# Fitting a nanobody to a DUF504 protein

The target was the DUF504 domain-containing protein from a Euryarchaeota archaeon.

Target sequence: MGEPLFPRDVLNRIKWTSGSSLTRAQVVILHRGAPGDRKKIPGSQIISVGHLFFETTEATIPLHRILEIWYDGKLLFDRGSVRNKESD

Starting nanobody, numbered sequentially along the chain: QVQLQESGGGLVQAGGSLRLSCVASGRLSSDYISVWFRQAPGKERKFVAAIGGGLTQYAESVKGRFTISRDNAKNTVHLQMNSLKPEDTAVYYCHSEDEDLEYEYWGKGTQVTVSS

Structure prediction before any mutation:
């Protein structure tokens, strides 16, 4: 996994910043078998955010499977953007 | 191609300890997560502990009792299980995956049985 997870920082900022709420977030994860191998998880389903995994009402999911994080329609995290810069 | 092999399972009395090991044969990337899952009969496979990137994480039910560690030189992950309870009885699976999700490996599992 390497260095600390950008997705974790984004989720925690949303959770702990005054005036923000995970209920206004949407997390897109890699999910094989779904259309485009992507699955949308409403932030309202997120129970906890750990160091390596986050927990939802349905499952415990590795943070590195997060592809995108949206908040109020704004893209806050994009795995492709981070990975492109890293592989340069 | 990587194969994972668990060892260290067995029968132990409640309050006892076991140390599980998972040895990887083959090359793993430097950016991988190692995970222990467990599955009791008739139940879903559940997260136990993970280690990677200098970080660890534990399921709430095992915090303070279990410790995960990794020896990269030996391609080995350990799960030290102390203060075992009958509720810890399960098949324990070793799992490894990389950040790109191009590699995902599971072991065959090792049985842990905790008697009261």
């Amino acid at each position: 996994m390497g260095e600390p997870l950008f997705p974790r920082d984004v989720l925690n900022r949303i959770k702990w910043t005054s005036g923000s709420s995970l209920t206004r977030a949407q997390v897109v994860i890699l999910h094989r078998g779904a259309p485009g191998d992507r699955k949308k998880i409403p932030g309202s389903q997120i129970i906890s955010v750990g160091h390596l995994f986050f927990e939802t009402t349905e499952a415990t999911i590795p943070l590195h499977r997060i592809l995108e994080i949206w908040y109020d329609g704004k893209l806050l995290f994009d795995r492709g953007s981070v990975r492109n810069k890293e592989s340069d | 191609q990587v194969q994972l092999q668990e060892s260290g399972g067995g029968l132990v009395q409640a309050g006892g300890s076991l140390r599980l090991s998972c040895v990887a044969s083959g090359r793993l990337s430097s950016d991988y997560i190692s995970v222990w899952f467990r599955q009791a009969p008739g139940k879903e496979r559940k997260f136990v502990a993970a280690i990677g990137g200098g970080l660890t994480q534990y399921a709430e039910s095992v915090k303070g009792r279990f410790t995960i560690s990794r020896d990269n030189a030996k391609n080995t992950v350990h799960l030290q299980m102390n203060s075992l309870k009958p509720e810890d009885t399960a098949v324990y699976y070793c799992h490894s995956e990389d950040e790109d999700l191009e590699y995902e490996y599971w072991g065959k599992g090792t049985q842990v049985t905790v008697s009261s």

All structures and binding outcomes here were predicted from modeled interfaces, and none was measured.

## Acidic residues in the binder's CDR1 and CDR3

The first variant, Asp31Tyr in CDR1, left predicted affinity essentially unchanged. Neither it nor the starting nanobody could be placed reliably on the target, so there were no contacts to compare. The starting design remained the baseline, the design on which the next variant was built and against which it was judged.

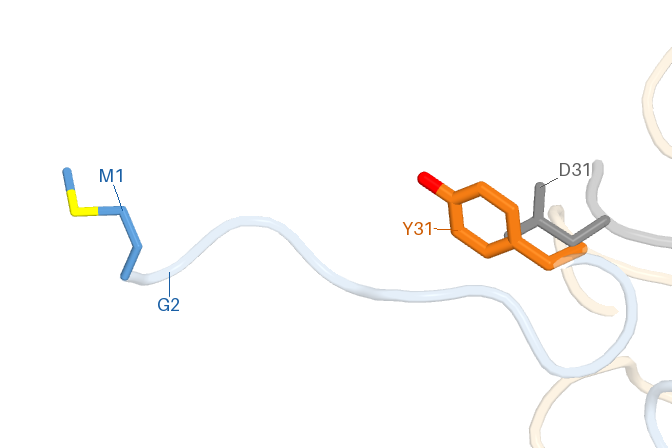
Asp31Tyr near target Met1 and Gly2, with the old side chain in gray, the new one in orange and target residues in blue. These views use one predicted model apiece and draw its polar contacts as dashes; the discussion ignores those that don't recur across predictions.

With Glu99Ile in CDR3, predicted affinity rose. The nanobody now adopted a defined pose, in which Ile99 rested against target His64 and made a backbone hydrogen bond to target Arg79. A backbone bond does not require isoleucine, so the benefit may have come from placing a nonpolar side chain where a carboxylate would have had to shed water. This variant became the baseline.

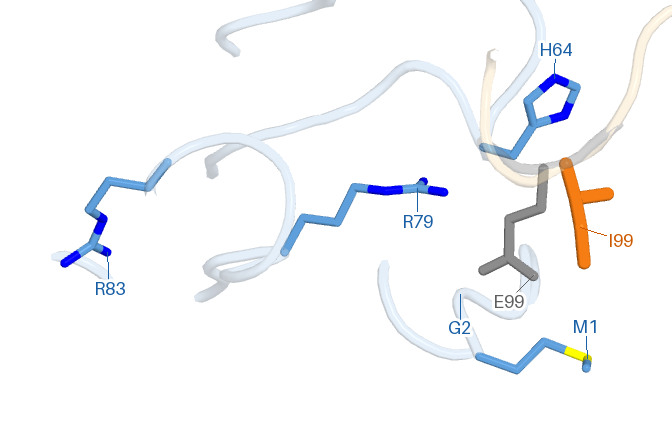
Glu99Ile with target His64, Arg79 and Arg83.

## The loops facing target Phe53 and Arg65

Gln57Leu/Leu101Gln ranked far lower, and the model no longer settled on a pose. In the baseline, Gln57 of CDR2 lay against target Gly50 and Phe53 and hydrogen-bonded to the backbone of target His51, Leu52 and Phe53. Leu101 of CDR3 nestled among target Leu30, His64, Arg65 and Arg79. The exchange removed a hydrogen-bonding amide from one site and made the other polar, and either change could have been responsible.

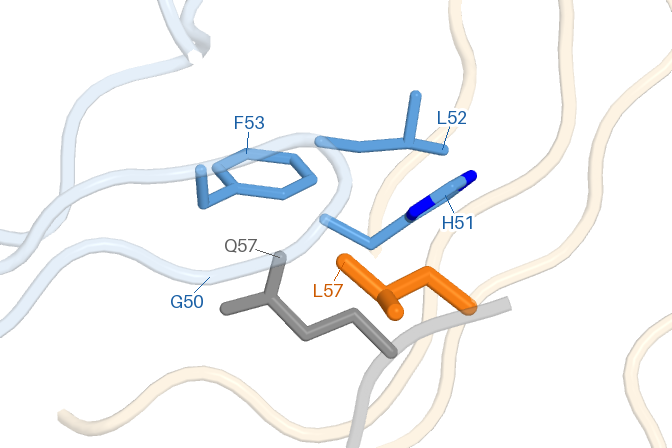
Gln57Leu beside target Gly50, His51, Leu52 and Phe53.

The predicted effect of Leu55Met/Gln57Lys, both in CDR2, was strongly negative, again with no dependable pose. Binder Leu55 had touched target His51 and Leu52. Methionine preserved its nonpolar character, whereas lysine could not both donate and accept hydrogen bonds as glutamine did. That made position 57 the likelier cause, although it was not tested alone.

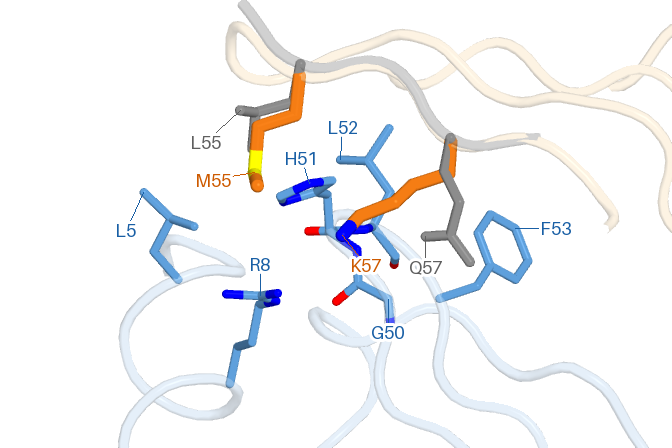
Leu55Met/Gln57Lys laid onto the earlier pose, with target Gly50, His51, Leu52 and Phe53.

For Gln57Arg/Ile99Ser, predicted affinity fell steeply, and the binding geometry became uncertain. Arginine put a long, charged group where the glutamine amide had met the target backbone, while serine removed the nonpolar bulk beside target His64. Both losses may have contributed.

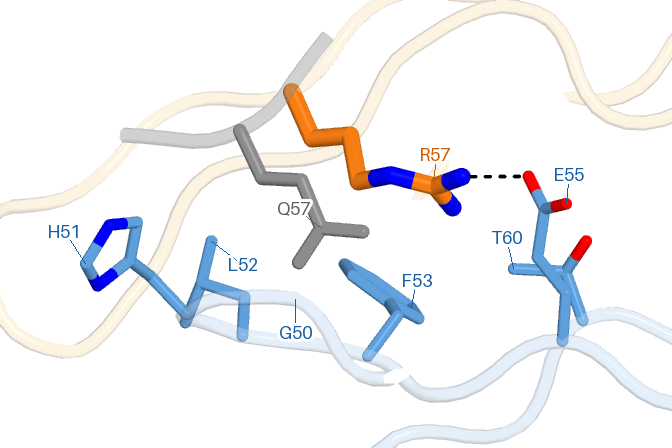
Gln57Arg near target His51, Leu52, Phe53 and Glu55.

Glu97Asn/Leu101Glu, in CDR3, was expected to be a much weaker binder and could not be positioned with confidence. Binder Glu97 had formed a hydrogen bond with target His64 and a salt bridge with target Arg65, and neutral asparagine could not sustain the latter. A new acid at binder position 101 apparently did not make up for the lost charge and leucine packing, despite the nearby target arginines.

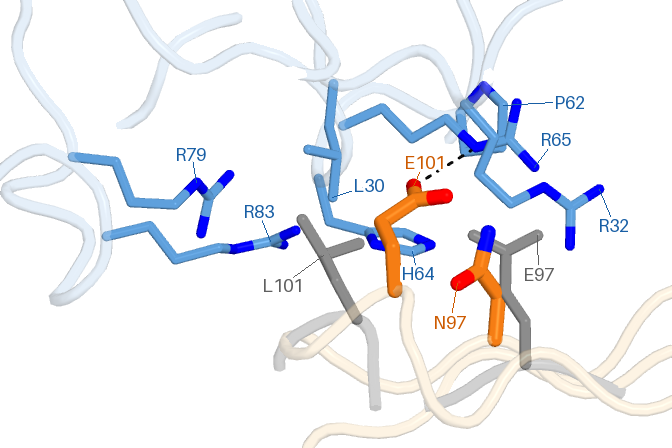
Glu97Asn/Leu101Glu with target Leu30, His64, Arg65 and Arg79.

## The surface around target Pro4, His64 and Val82

Gly53Tyr/Asp100Tyr ranked far higher. In CDR2, Gly53 had made no lasting contact, but Tyr53 reached target Pro4, Leu5 and His64 and hydrogen-bonded to the histidine. In CDR3, position 100 traded a salt bridge with target Arg79 for packing against target Val82. Binder Thr56 also gained a backbone hydrogen bond to target His51, while binder Phe47 and Leu101 parted from target Thr60 and Arg79, respectively.

Covering nonpolar surface with aromatic rings plausibly outweighed these losses, though this comparison could not divide the credit between the tyrosines. Both joined Ile99 in the baseline.

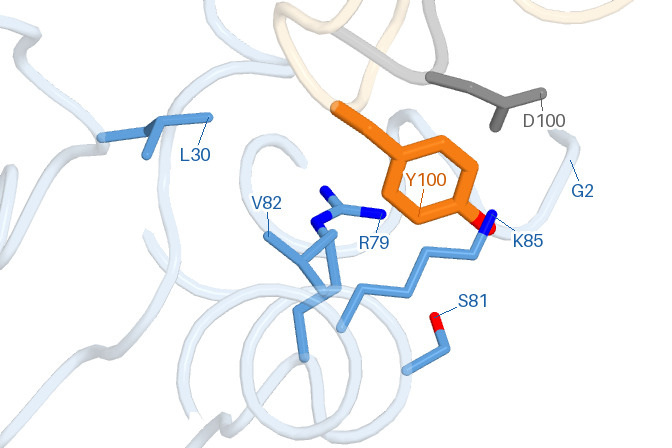
Asp100Tyr beside target Arg79, Val82 and Lys85.

Predicted affinity fell sharply with Ile51Leu/Tyr53Phe/Asp98Glu/Tyr100Met. Binder positions 51 and 98 only grazed the target, before and after. Lacking the hydroxyl, binder Phe53 kept its contact with target Pro4 but lost Leu5 and His64, and binder Met100 found no stable partner. The binder's Thr56 hydrogen bond also disappeared. These changes pointed toward the tyrosine replacements without isolating either.

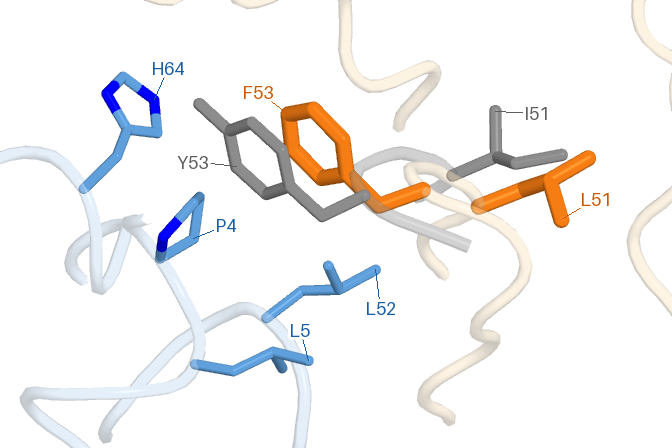
Ile51Leu/Tyr53Phe with target Pro4, Leu5, Leu52 and His64.

Ile33Leu/Tyr53Gly/Ile99Arg/Tyr100Asp had a large negative predicted effect. Reverting the tyrosines removed their packing, and Arg99 offered only a backbone hydrogen bond to target Arg79, where Ile99 had pressed against target Pro4, His64 and Arg79. In CDR1, Leu33 exchanged target Pro62 for target Leu52. Contacts gained elsewhere seemingly could not offset the uncovered surface around target Pro4.

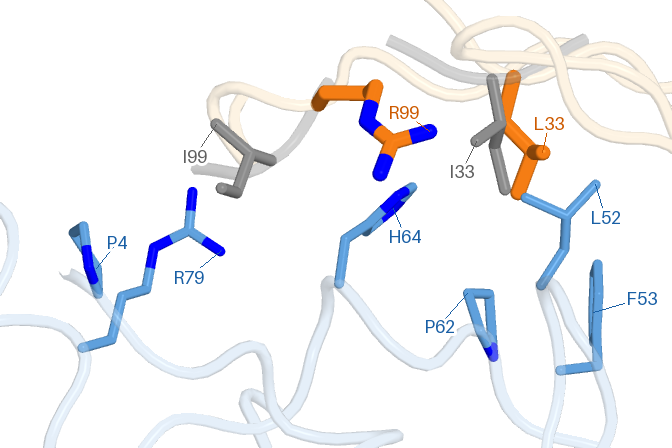
Ile33Leu/Ile99Arg near target Pro4, Phe53, His64 and Arg79.

The variant Ile33Leu/Tyr53Phe/Leu55Ile/Asp98Ser ranked much lower and yielded no trustworthy pose. It removed the hydroxyl of binder Tyr53 and altered side-chain branching at binder positions 33 and 55, next to target Phe53 and Leu52. Individually modest changes may have added up to a poor fit, but there were no reliable new contacts to confirm this.

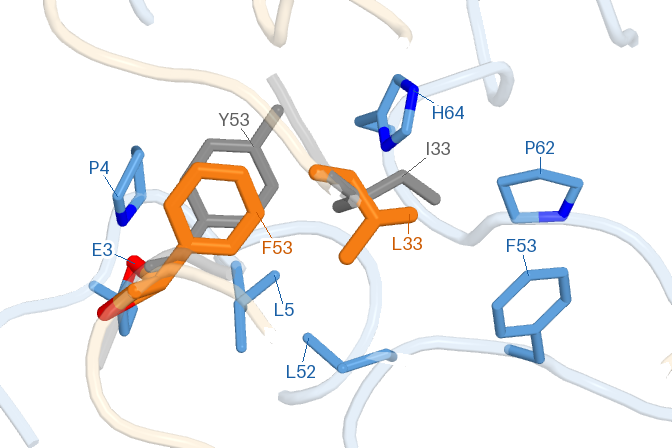
Ile33Leu/Tyr53Phe with target Pro4, Leu5, Phe53, Pro62 and His64.

## CDR3 and the patch around target Leu30 and Arg79

Glu102Phe was expected to give a far weaker binder. Glu102 had merely brushed target Arg32 and Lys85, whereas Phe102 lay against target Leu30, His64 and Arg79 and made a backbone hydrogen bond to Arg32. However, neighboring binder Leu101 lost its hold on target Leu30 and Arg65, and binder Thr56 lost its hydrogen bond. The adjacent hydrophobic side chains may have competed for one patch, so that a local gain cost more elsewhere.

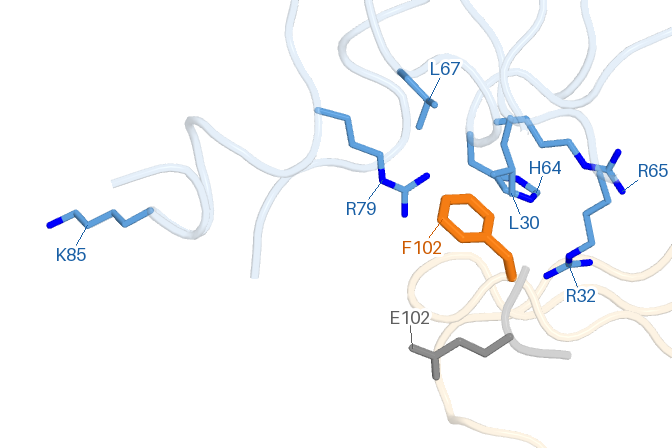
Glu102Phe among target Leu30, Arg32, His64 and Arg79.

With Gly52Leu/Asp98Asn/Leu101Thr/Glu102Phe, predicted affinity rose. The pose shifted, and binder Thr101 sat against target Glu86, away from the site Leu101 had occupied. Phe102 filled that site, contacting target Leu30, His64, Arg65, Leu67 and Arg79 and taking over the backbone hydrogen bond to Arg32. Binder Leu52 packed against target Leu5 and Leu52, where glycine had made scant contact, while binder Asn98 stayed peripheral. Binder Tyr100 gained target Pro4, although binder Tyr53 lost its hydrogen bond to target His64.

The same phenylalanine had thus met opposite outcomes in different surroundings. The smaller threonine plausibly made room for it, but the new CDR2 leucine could also have supplied the gain. All four mutations entered the baseline.

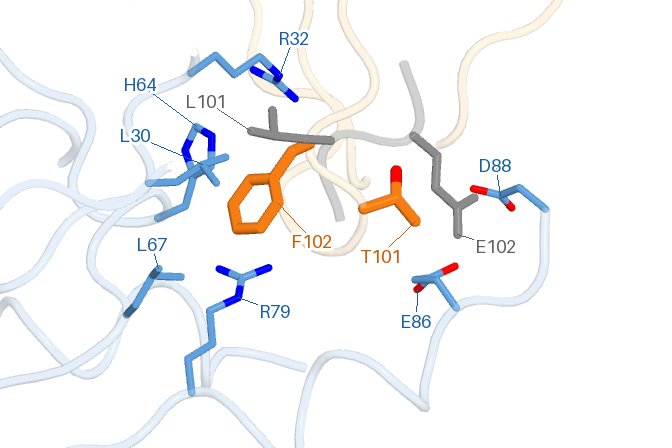
Leu101Thr/Glu102Phe, with the old binder laid onto the new pose, near target Leu30, Arg32, Leu67, Arg79 and Glu86.

Ile99Glu/Tyr100Asp ranked far below this baseline. Both positions kept their backbone hydrogen bonds to target Arg79, but both lost target Pro4, and position 100 also lost target Val82 and Lys85. Farther away, binder Leu52 and Phe102 separated from target Leu5 and Leu67, respectively. Side-chain packing therefore seemed to matter even when the backbone bonds survived.

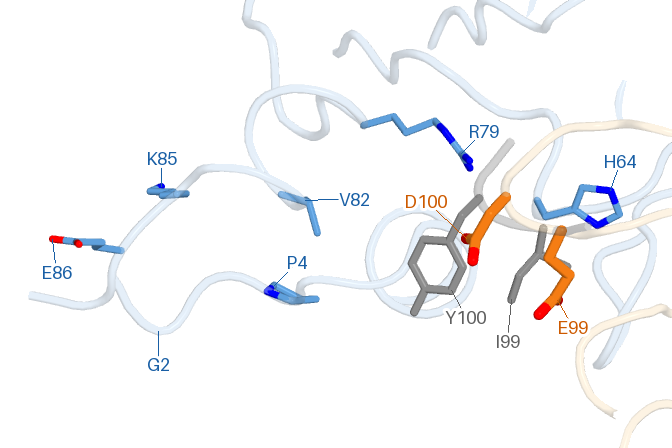
Ile99Glu/Tyr100Asp with target Pro4, His64, Arg79, Val82 and Lys85.

For Leu55Met/Glu97Tyr/Asn98Leu/Phe102His, the predicted effect was strongly negative. Met55 preserved the contact with target Leu52, and position 98 had little to lose. Tyr97, however, touched target Pro62 in place of the bonds to His64 and Arg65, and the smaller, more polar His102 retained only target Leu30. Binder positions 97 and 102 were the most plausible sources of the decline.

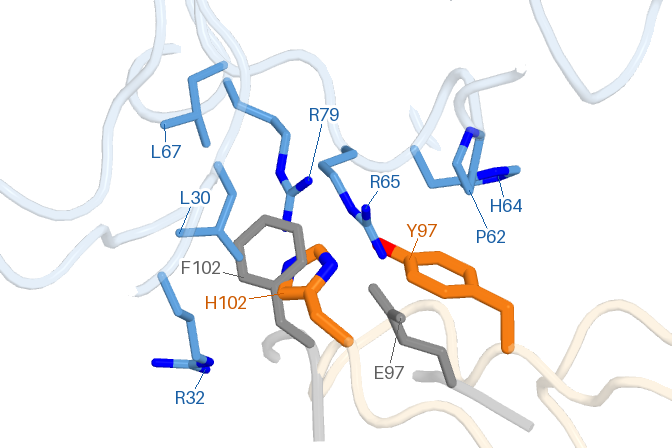
Glu97Tyr/Phe102His near target Leu30, Pro62, His64 and Arg65.

Predicted affinity fell a long way with Tyr100Asn/Phe102Asp. Asn100 scarcely reached target Arg79. Asp102 still touched target Leu30 and formed a hydrogen bond to His64 and a salt bridge with Arg79, but gave up Arg65 and Leu67. Binder Glu104 also lost its salt bridge with target Arg32. The new polar bonds apparently did not replace the broad coverage of the aromatic rings.

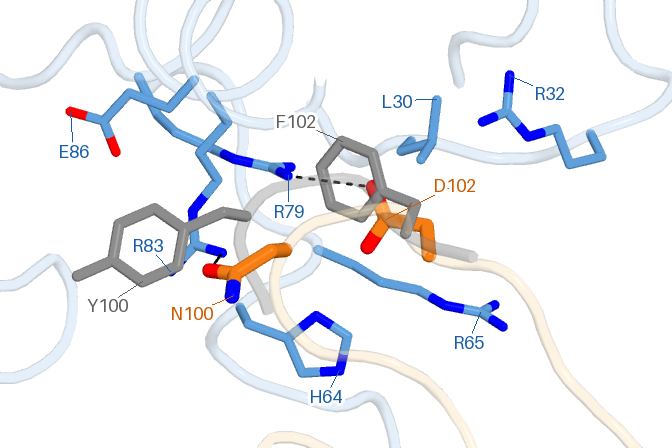
Tyr100Asn/Phe102Asp with target Leu30, Arg32, His64 and Arg79.

Tyr100Asn alone ranked lower. The tyrosine had spanned target Pro4, Val82 and Lys85, with a backbone hydrogen bond to Arg79, whereas asparagine made only glancing contacts with target Pro4, Arg79 and Asn84. This isolated a contribution from Tyr100 and suggested that Phe102Asp had added to the larger loss in the preceding variant.

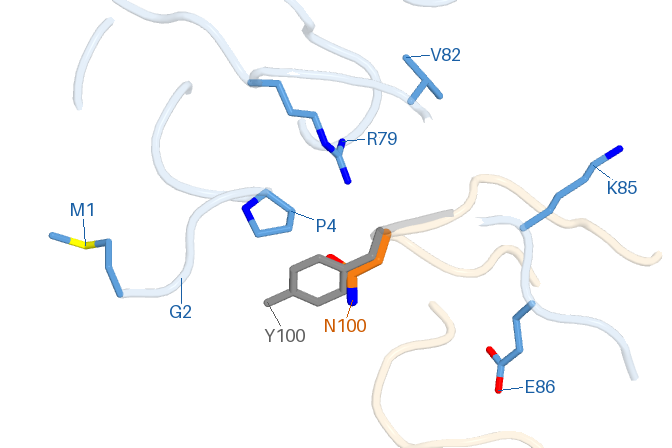
Tyr100Asn beside target Pro4, Arg79, Val82 and Lys85.

## The interface as a whole

The best design carried Gly52Leu/Gly53Tyr/Asp98Asn/Glu99Ile/Asp100Tyr/Leu101Thr/Glu102Phe. It had a confidently modeled interface and was expected to be a far stronger binder than the starting nanobody.

Final sequence: QVQLQESGGGLVQAGGSLRLSCVASGRLSSDYISVWFRQAPGKERKFVAAILYGLTQYAESVKGRFTISRDNAKNTVHLQMNSLKPEDTAVYYCHSENIYTFYEYWGKGTQVTVSS

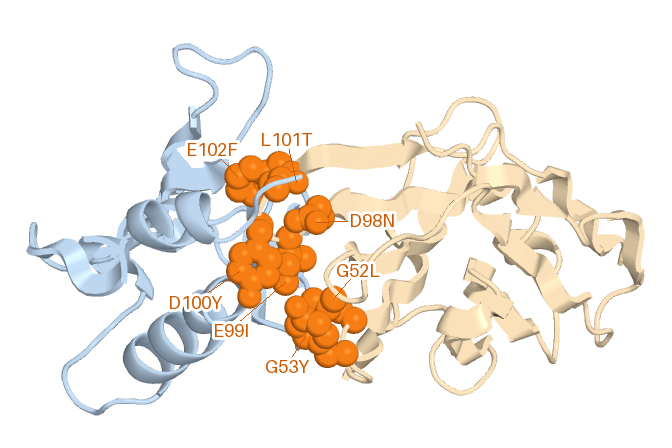
The final complex, with the target in pale blue, the binder in pale orange and side chains that differ from the start as orange spheres.

The predictions favored a CDR3 with nonpolar and aromatic side chains flanked by acids. Binder Ile99 and Tyr100 covered target Pro4, His64 and Val82, and binder Phe102 filled the patch around target Leu30 and Leu67, though it was favored only in a combination that included the smaller Thr101. On either side, binder Glu97 paired with target Arg65, and binder Glu104 with target Arg32 and Arg65.

In CDR2, the favored design kept the amide of Gln57 against the target backbone and placed leucines at positions 52 and 55 against target Leu52. Binder Ile33, Val35, Phe47 and Ala50 completed the nonpolar cover over target Leu52 and Phe53. Tyrosine also appeared preferable at binder position 53, although it was never tested alone and was not among the main final contacts.

The changes to avoid, judged mostly from combined mutations, were replacing binder Gln57 or Glu97, putting charged or small polar residues at positions 99, 100 and 102, and setting Phe102 beside Leu101. Although this face of the target was rich in arginine, the predictions favored close packing in the middle of CDR3 and salt bridges at its flanks.